# Side-chain swaps in a nanobody against a DUF1851 domain-containing protein

Target, a DUF1851 domain-containing protein: MAWNGATVDTTAWIEHRRGLDGELLGWMRPEGDAFVVIDLLGRERTEALDWLAAEEFLEELGIGYLADKYELKLETGQWQPVRIIEVSTAVISLKQEDCGDMTAPSVYYRASFPMDERELRPAA

Starting nanobody, numbered sequentially along the chain: EVQLVESGGGLVQAGESLRLSCAASGSISDALLIGWYRQPPGKQREGVAAIEGDDKTYYAESVKGRFAISKANAKNTVYLQMNSLRPEDTAVYYCKVDKGGKTYWGQGTQVTVSS

No binder was made or assayed, so all structures and outcomes here are predictions.

## 1. Position 32

Swapping L to I at position 32, in the binder's CDR1, ranked lower than the starting design, which remained the reference. Both residues lay against target A12 and I14. The isoleucine also reached target P30, and binder L33 gained contact with target F35, so the contacts did not explain the decline.

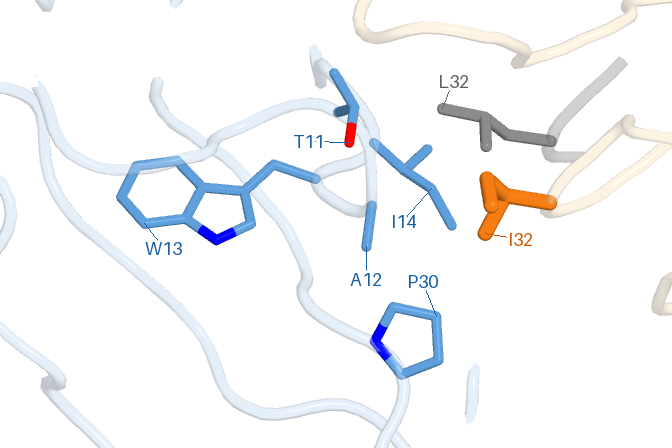
L to I at position 32 near target A12, I14 and P30, with the old side chain gray, the new one orange and target residues blue. Each close-up shows one of several predicted models, with close polar atoms joined by dashes; the description keeps to bonds found in a majority of the models.

## 2. Positions 50 and 101

The swaps A to G at position 50 (CDR2) and G to L at position 101 (CDR3) were computed to be strongly unfavorable. Binder A50 had rested against target W51, while G101 had only grazed target E15. The variant could not be placed reliably on the target, and the cause could have been either swap.

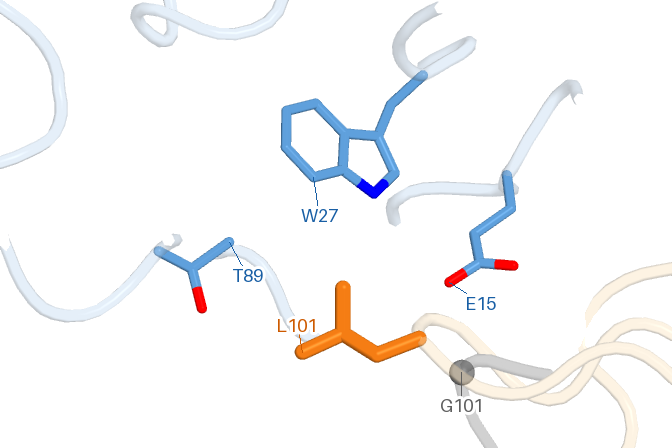
G to L at position 101, with target E15, W27 and T89.

## 3. Positions 32 and 58

Combining L to N at position 32 with Y to H at position 58 (CDR2) gave a design that ranked higher and became the reference. N32 kept the leucine's contacts and hydrogen-bonded to the backbone of target T11. The smaller ring of H58 stayed against target F35 and W51 but no longer reached D33.

Elsewhere, binder E52 met target F35 and binder T103 hydrogen-bonded to target E15, while binder K56 lost its salt bridge to D33. Neither swap could be credited alone.

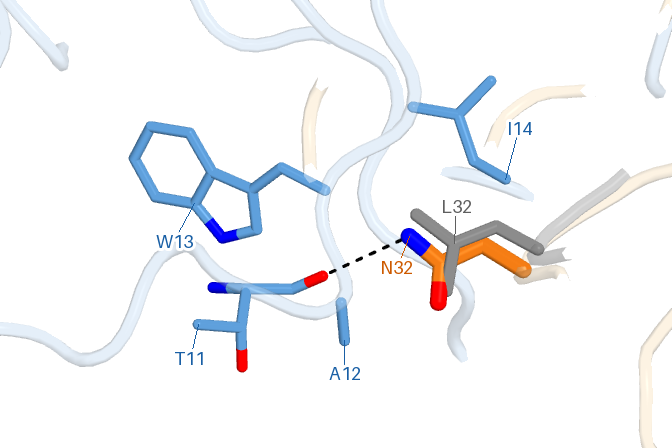
L to N at position 32, beside target residues T11 to I14.

## 4. Position 52

A swap of E to T at position 52, in CDR2, was computed to be favorable and was carried forward. Both side chains touched target F35, but binder K56 now regained its salt bridge to target D33, and binder D98 hydrogen-bonded to the backbone of target E15. A small neutral residue plausibly suited this aromatic surface, with acidic D33 nearby, better than a carboxylate.

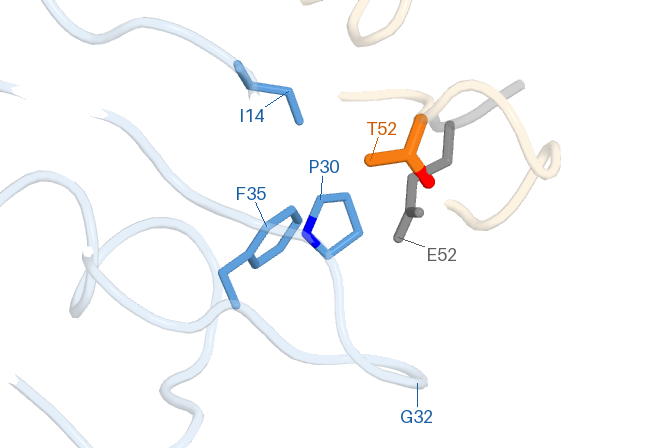
E to T at position 52, with target I14, P30 and F35.

## 5. Positions 50 and 103

With A to L at position 50 and T to R at position 103 (CDR3), the design ranked far lower. Binder T103 had lain against target E15, hydrogen-bonding through both backbone and side chain. Arginine might have complemented that glutamate, but no dependable binding arrangement emerged. Leucine may have crowded target W51, or the threonine's bonding may have been missed.

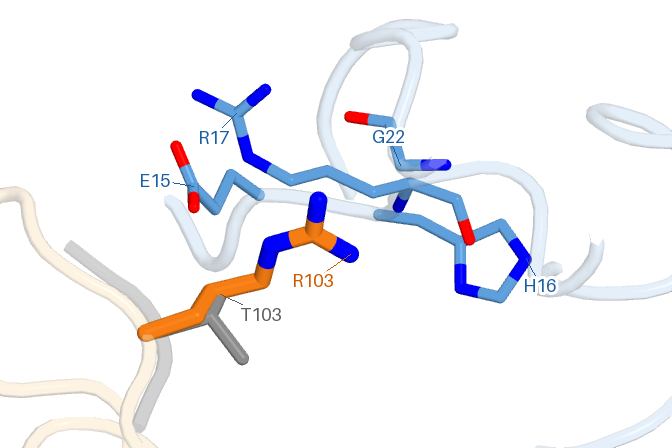
T to R at position 103, laid onto the reference pose near target E15 and R17.

## 6. Positions 32 and 50

N to S at position 32, together with A to Q at position 50, proved strongly unfavorable in the computation. In the reference, binder N32 hydrogen-bonded to the backbone of target T11 and W13 and touched A12. Serine may have been too short for this role, or glutamine too large beside target W51, but the variant's placement was too uncertain to tell.

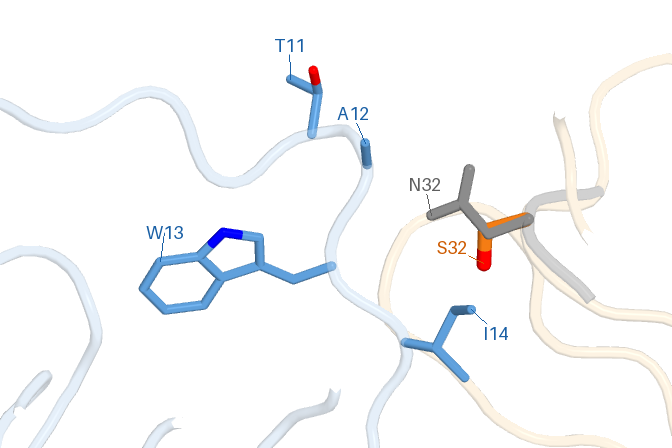
N to S at position 32, laid onto the reference pose beside target T11, A12 and W13.

## 7. Position 103

The single swap of T to D at position 103 ranked lower. The backbone hydrogen bond to target E15 survived, but the threonine's side-chain bond and packing were lost. Aspartate set a negative charge beside the glutamate, probably replacing attraction with repulsion.

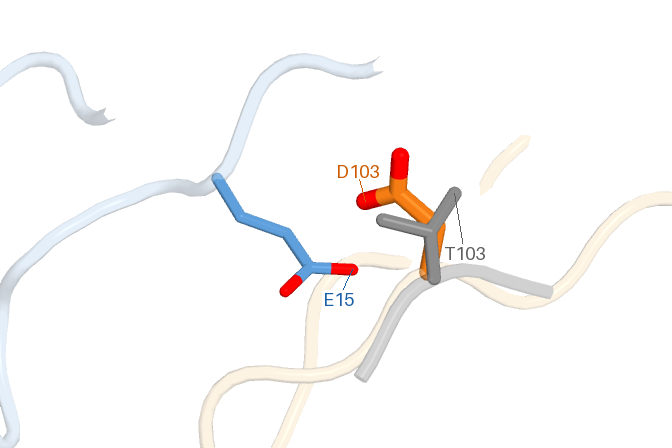
T to D at position 103, next to target E15.

## 8. Position 98

Swapping D to M at position 98, in CDR3, was computed to be highly unfavorable. Binder D98 had touched target I14 and hydrogen-bonded to the E15 backbone, despite lying near that residue's like charge. Methionine removed the charge and contacted both residues, but gave up the hydrogen bond. The backbone of binder T103 also lost its bond to E15.

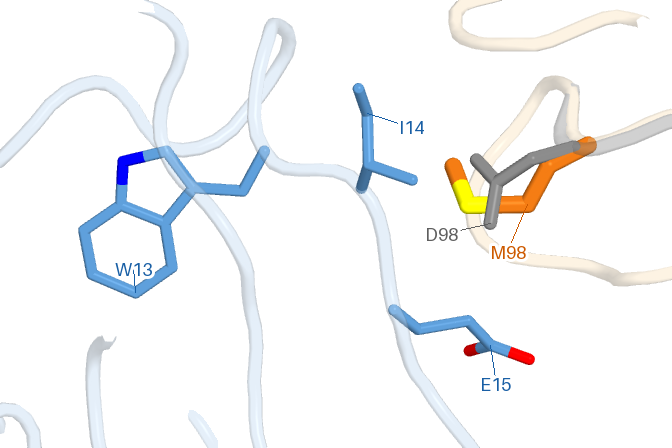
D to M at position 98, with target W13, I14 and E15.

## 9. Position 98

D to Y at position 98 left the ranking essentially unchanged, and the reference was kept. Like methionine, tyrosine lay against target I14 and E15 at the cost of the same hydrogen bonds, and binder N32 also lost contact with target A12. Those missing bonds therefore could not by themselves explain the methionine result. The broad ring may have compensated through better packing.

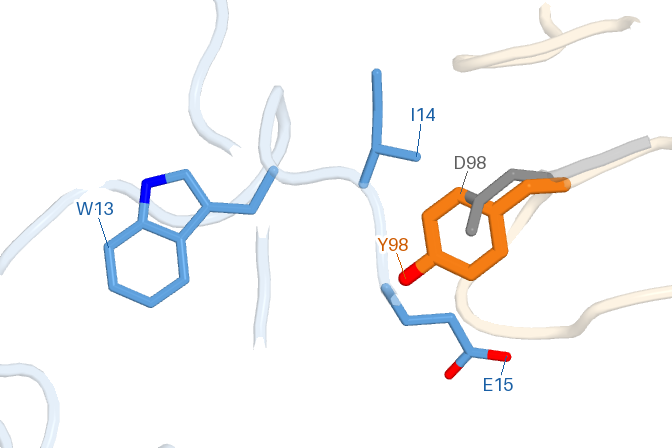
D to Y at position 98, with target W13, I14 and E15.

## 10. Positions 32 and 98

The pair N to L at position 32 and D to N at position 98 ranked higher and supplied the new reference. The restored leucine traded hydrogen bonds to the target backbone for nonpolar contact with A12 and I14. N98 retained the aspartate's contact with target I14 and its bond to the E15 backbone, without the negative charge. Relief of repulsion was a plausible contributor, although the swaps were not separated.

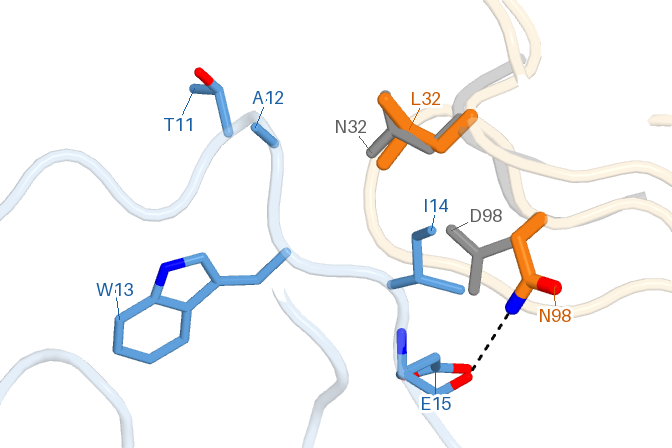
N to L at position 32 and D to N at position 98, along target residues T11 to E15.

## 11. Positions 52 and 58

T to Y at position 52 and H to F at position 58 were jointly computed to be unfavorable. Binder Y52 left target F35 for I14 and P30, while F58 kept the histidine's contacts with F35 and W51 and added D33. The bulky tyrosine may have fitted poorly, or a wholly nonpolar ring at 58 may have been ill suited beside an aspartate.

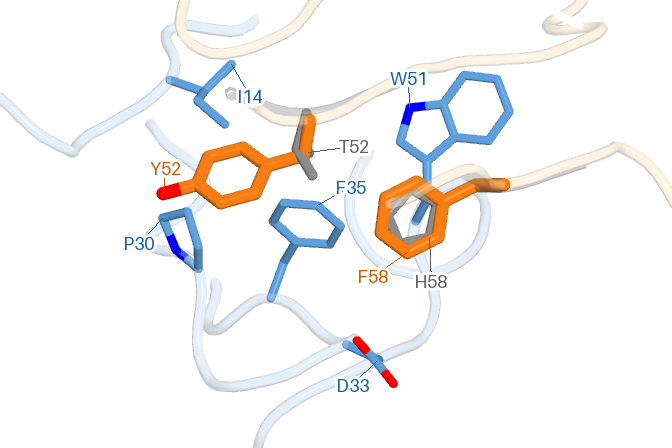
T to Y at position 52 and H to F at position 58, with target I14, P30, D33, F35 and W51.

## 12. Positions 33 and 96

A much lower ranking followed L to R at position 33 (CDR1) with K to N at position 96 (CDR3). Binder K96 had formed a salt bridge with target E55, whereas N96 made no lasting contact. R33 took over the bridge and, like the leucine, touched target I14. The bridge was apparently not enough, perhaps because it now required a charged residue beside nonpolar I14.

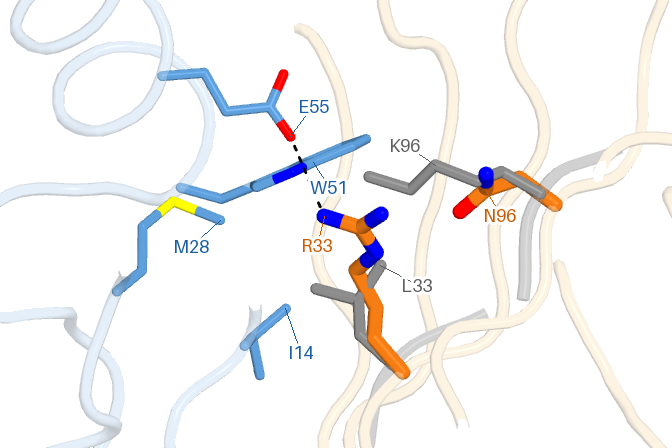
L to R at position 33 and K to N at position 96, with target I14, M28, W51 and E55.

## 13. Positions 32 and 98

L to Y at position 32 with N to H at position 98 ranked far below the reference. Both original residues had touched target I14, and their replacements left the binder without a credible position. Two rings may have overcrowded this patch, although tyrosine alone had earlier been tolerated at 98.

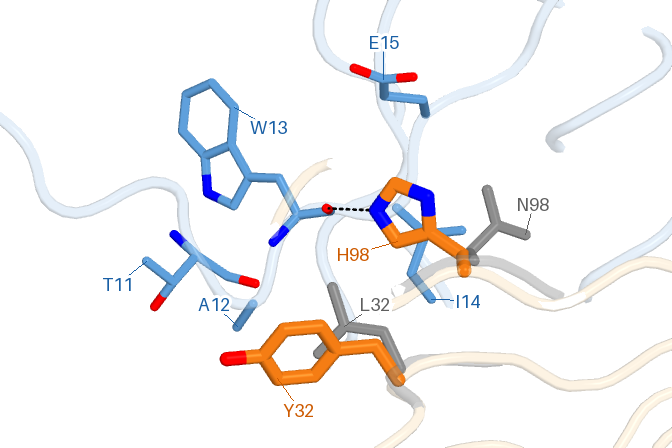
L to Y at position 32 and N to H at position 98, along target residues T11 to I14 and E15.

## 14. Position 56

Swapping K to T at position 56, in CDR2, was computed to be about neutral and was not adopted. Threonine still touched target D33 but lost the lysine's salt bridge to it and its hydrogen bond to the G32 backbone. Binder L33 gained contact with target F35. The lysine's polar interactions thus seemed dispensable, or were offset by that gain.

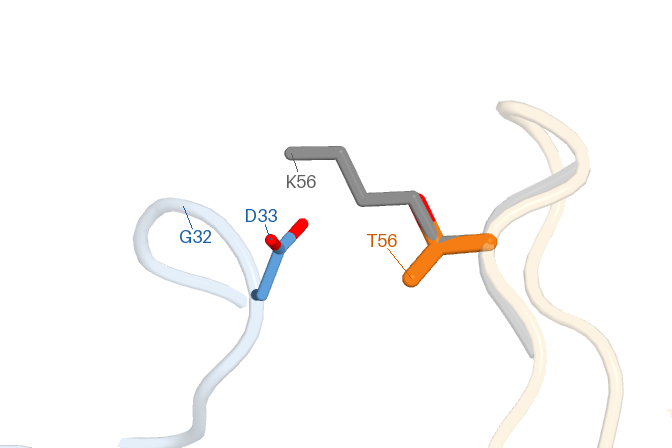
K to T at position 56, beside target G32 and D33.

## 15. Position 52

T to S at position 52 ranked about level with the reference, so threonine stayed. Serine preserved the contact with target F35, suggesting that the threonine's methyl group mattered little.

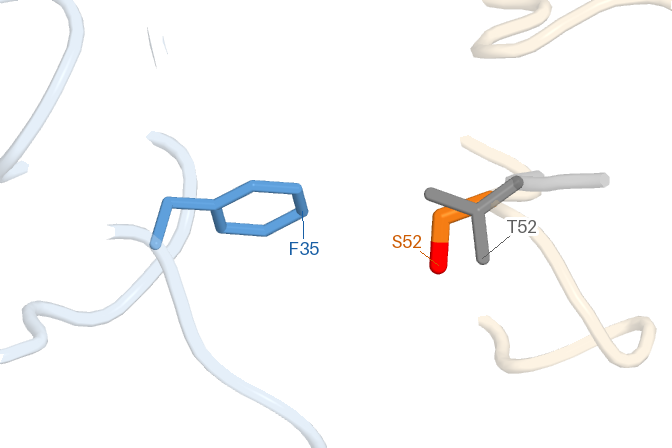
T to S at position 52, against target F35.

## 16. Positions 58 and 59

H to Y at position 58 and Y to M at position 59, both in CDR2, made no appreciable computed difference, and the reference stood. Binder Y58 kept contact with target F35 and W51, touched D33 and hydrogen-bonded to its backbone. Against this, binder T52 lost contact with F35, and M59 did not maintain the tyrosine's marginal contact with W51.

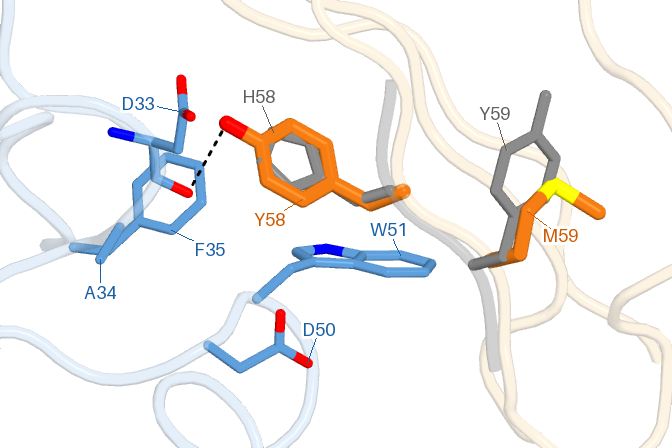
H to Y at position 58 and Y to M at position 59, with target D33, F35 and W51.

## The final design and the target's preferences

The best design came from trial 10 and ranked far higher than the start, with a confidently predicted interface. It retained E to T at position 52, Y to H at position 58 and D to N at position 98.

Final sequence: EVQLVESGGGLVQAGESLRLSCAASGSISDALLIGWYRQPPGKQREGVAAITGDDKTHYAESVKGRFAISKANAKNTVYLQMNSLRPEDTAVYYCKVNKGGKTYWGQGTQVTVSS

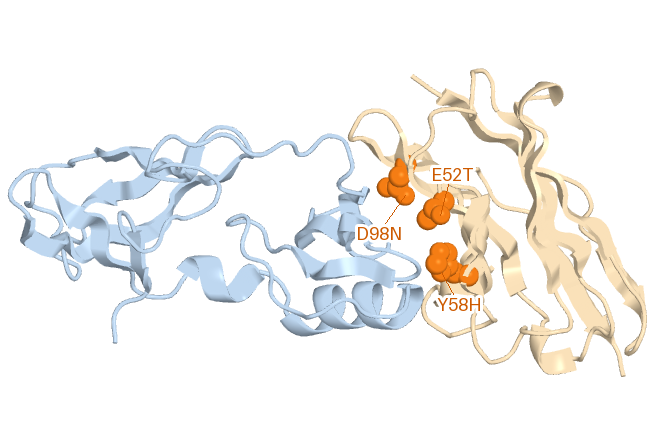
The final complex, with the target pale blue, the binder pale orange and side chains that differ from the start as orange spheres.

Along the target's I14–E15 strand, the predictions favored leucines at binder positions 32 and 33 against I14, and neutral hydrogen-bonding residues, N98 and T103, facing E15. Around target F35 and W51, they favored a small neutral residue at 52, histidine or tyrosine at 58, and alanine at 50. Every variant that altered A50 fell sharply, though each carried a second swap. Target E55 was held by binder K96 and by framework Y37, which also lay against W51 and was never varied. Lysine at 56 appeared optional.

The predictions argued against isoleucine at 32, glutamate at 52, methionine at 98 and aspartate at 103. Less certainly, since the swaps came in pairs, they disfavored large rings at 32 or 52 and moving the positive charge from 96 to 33.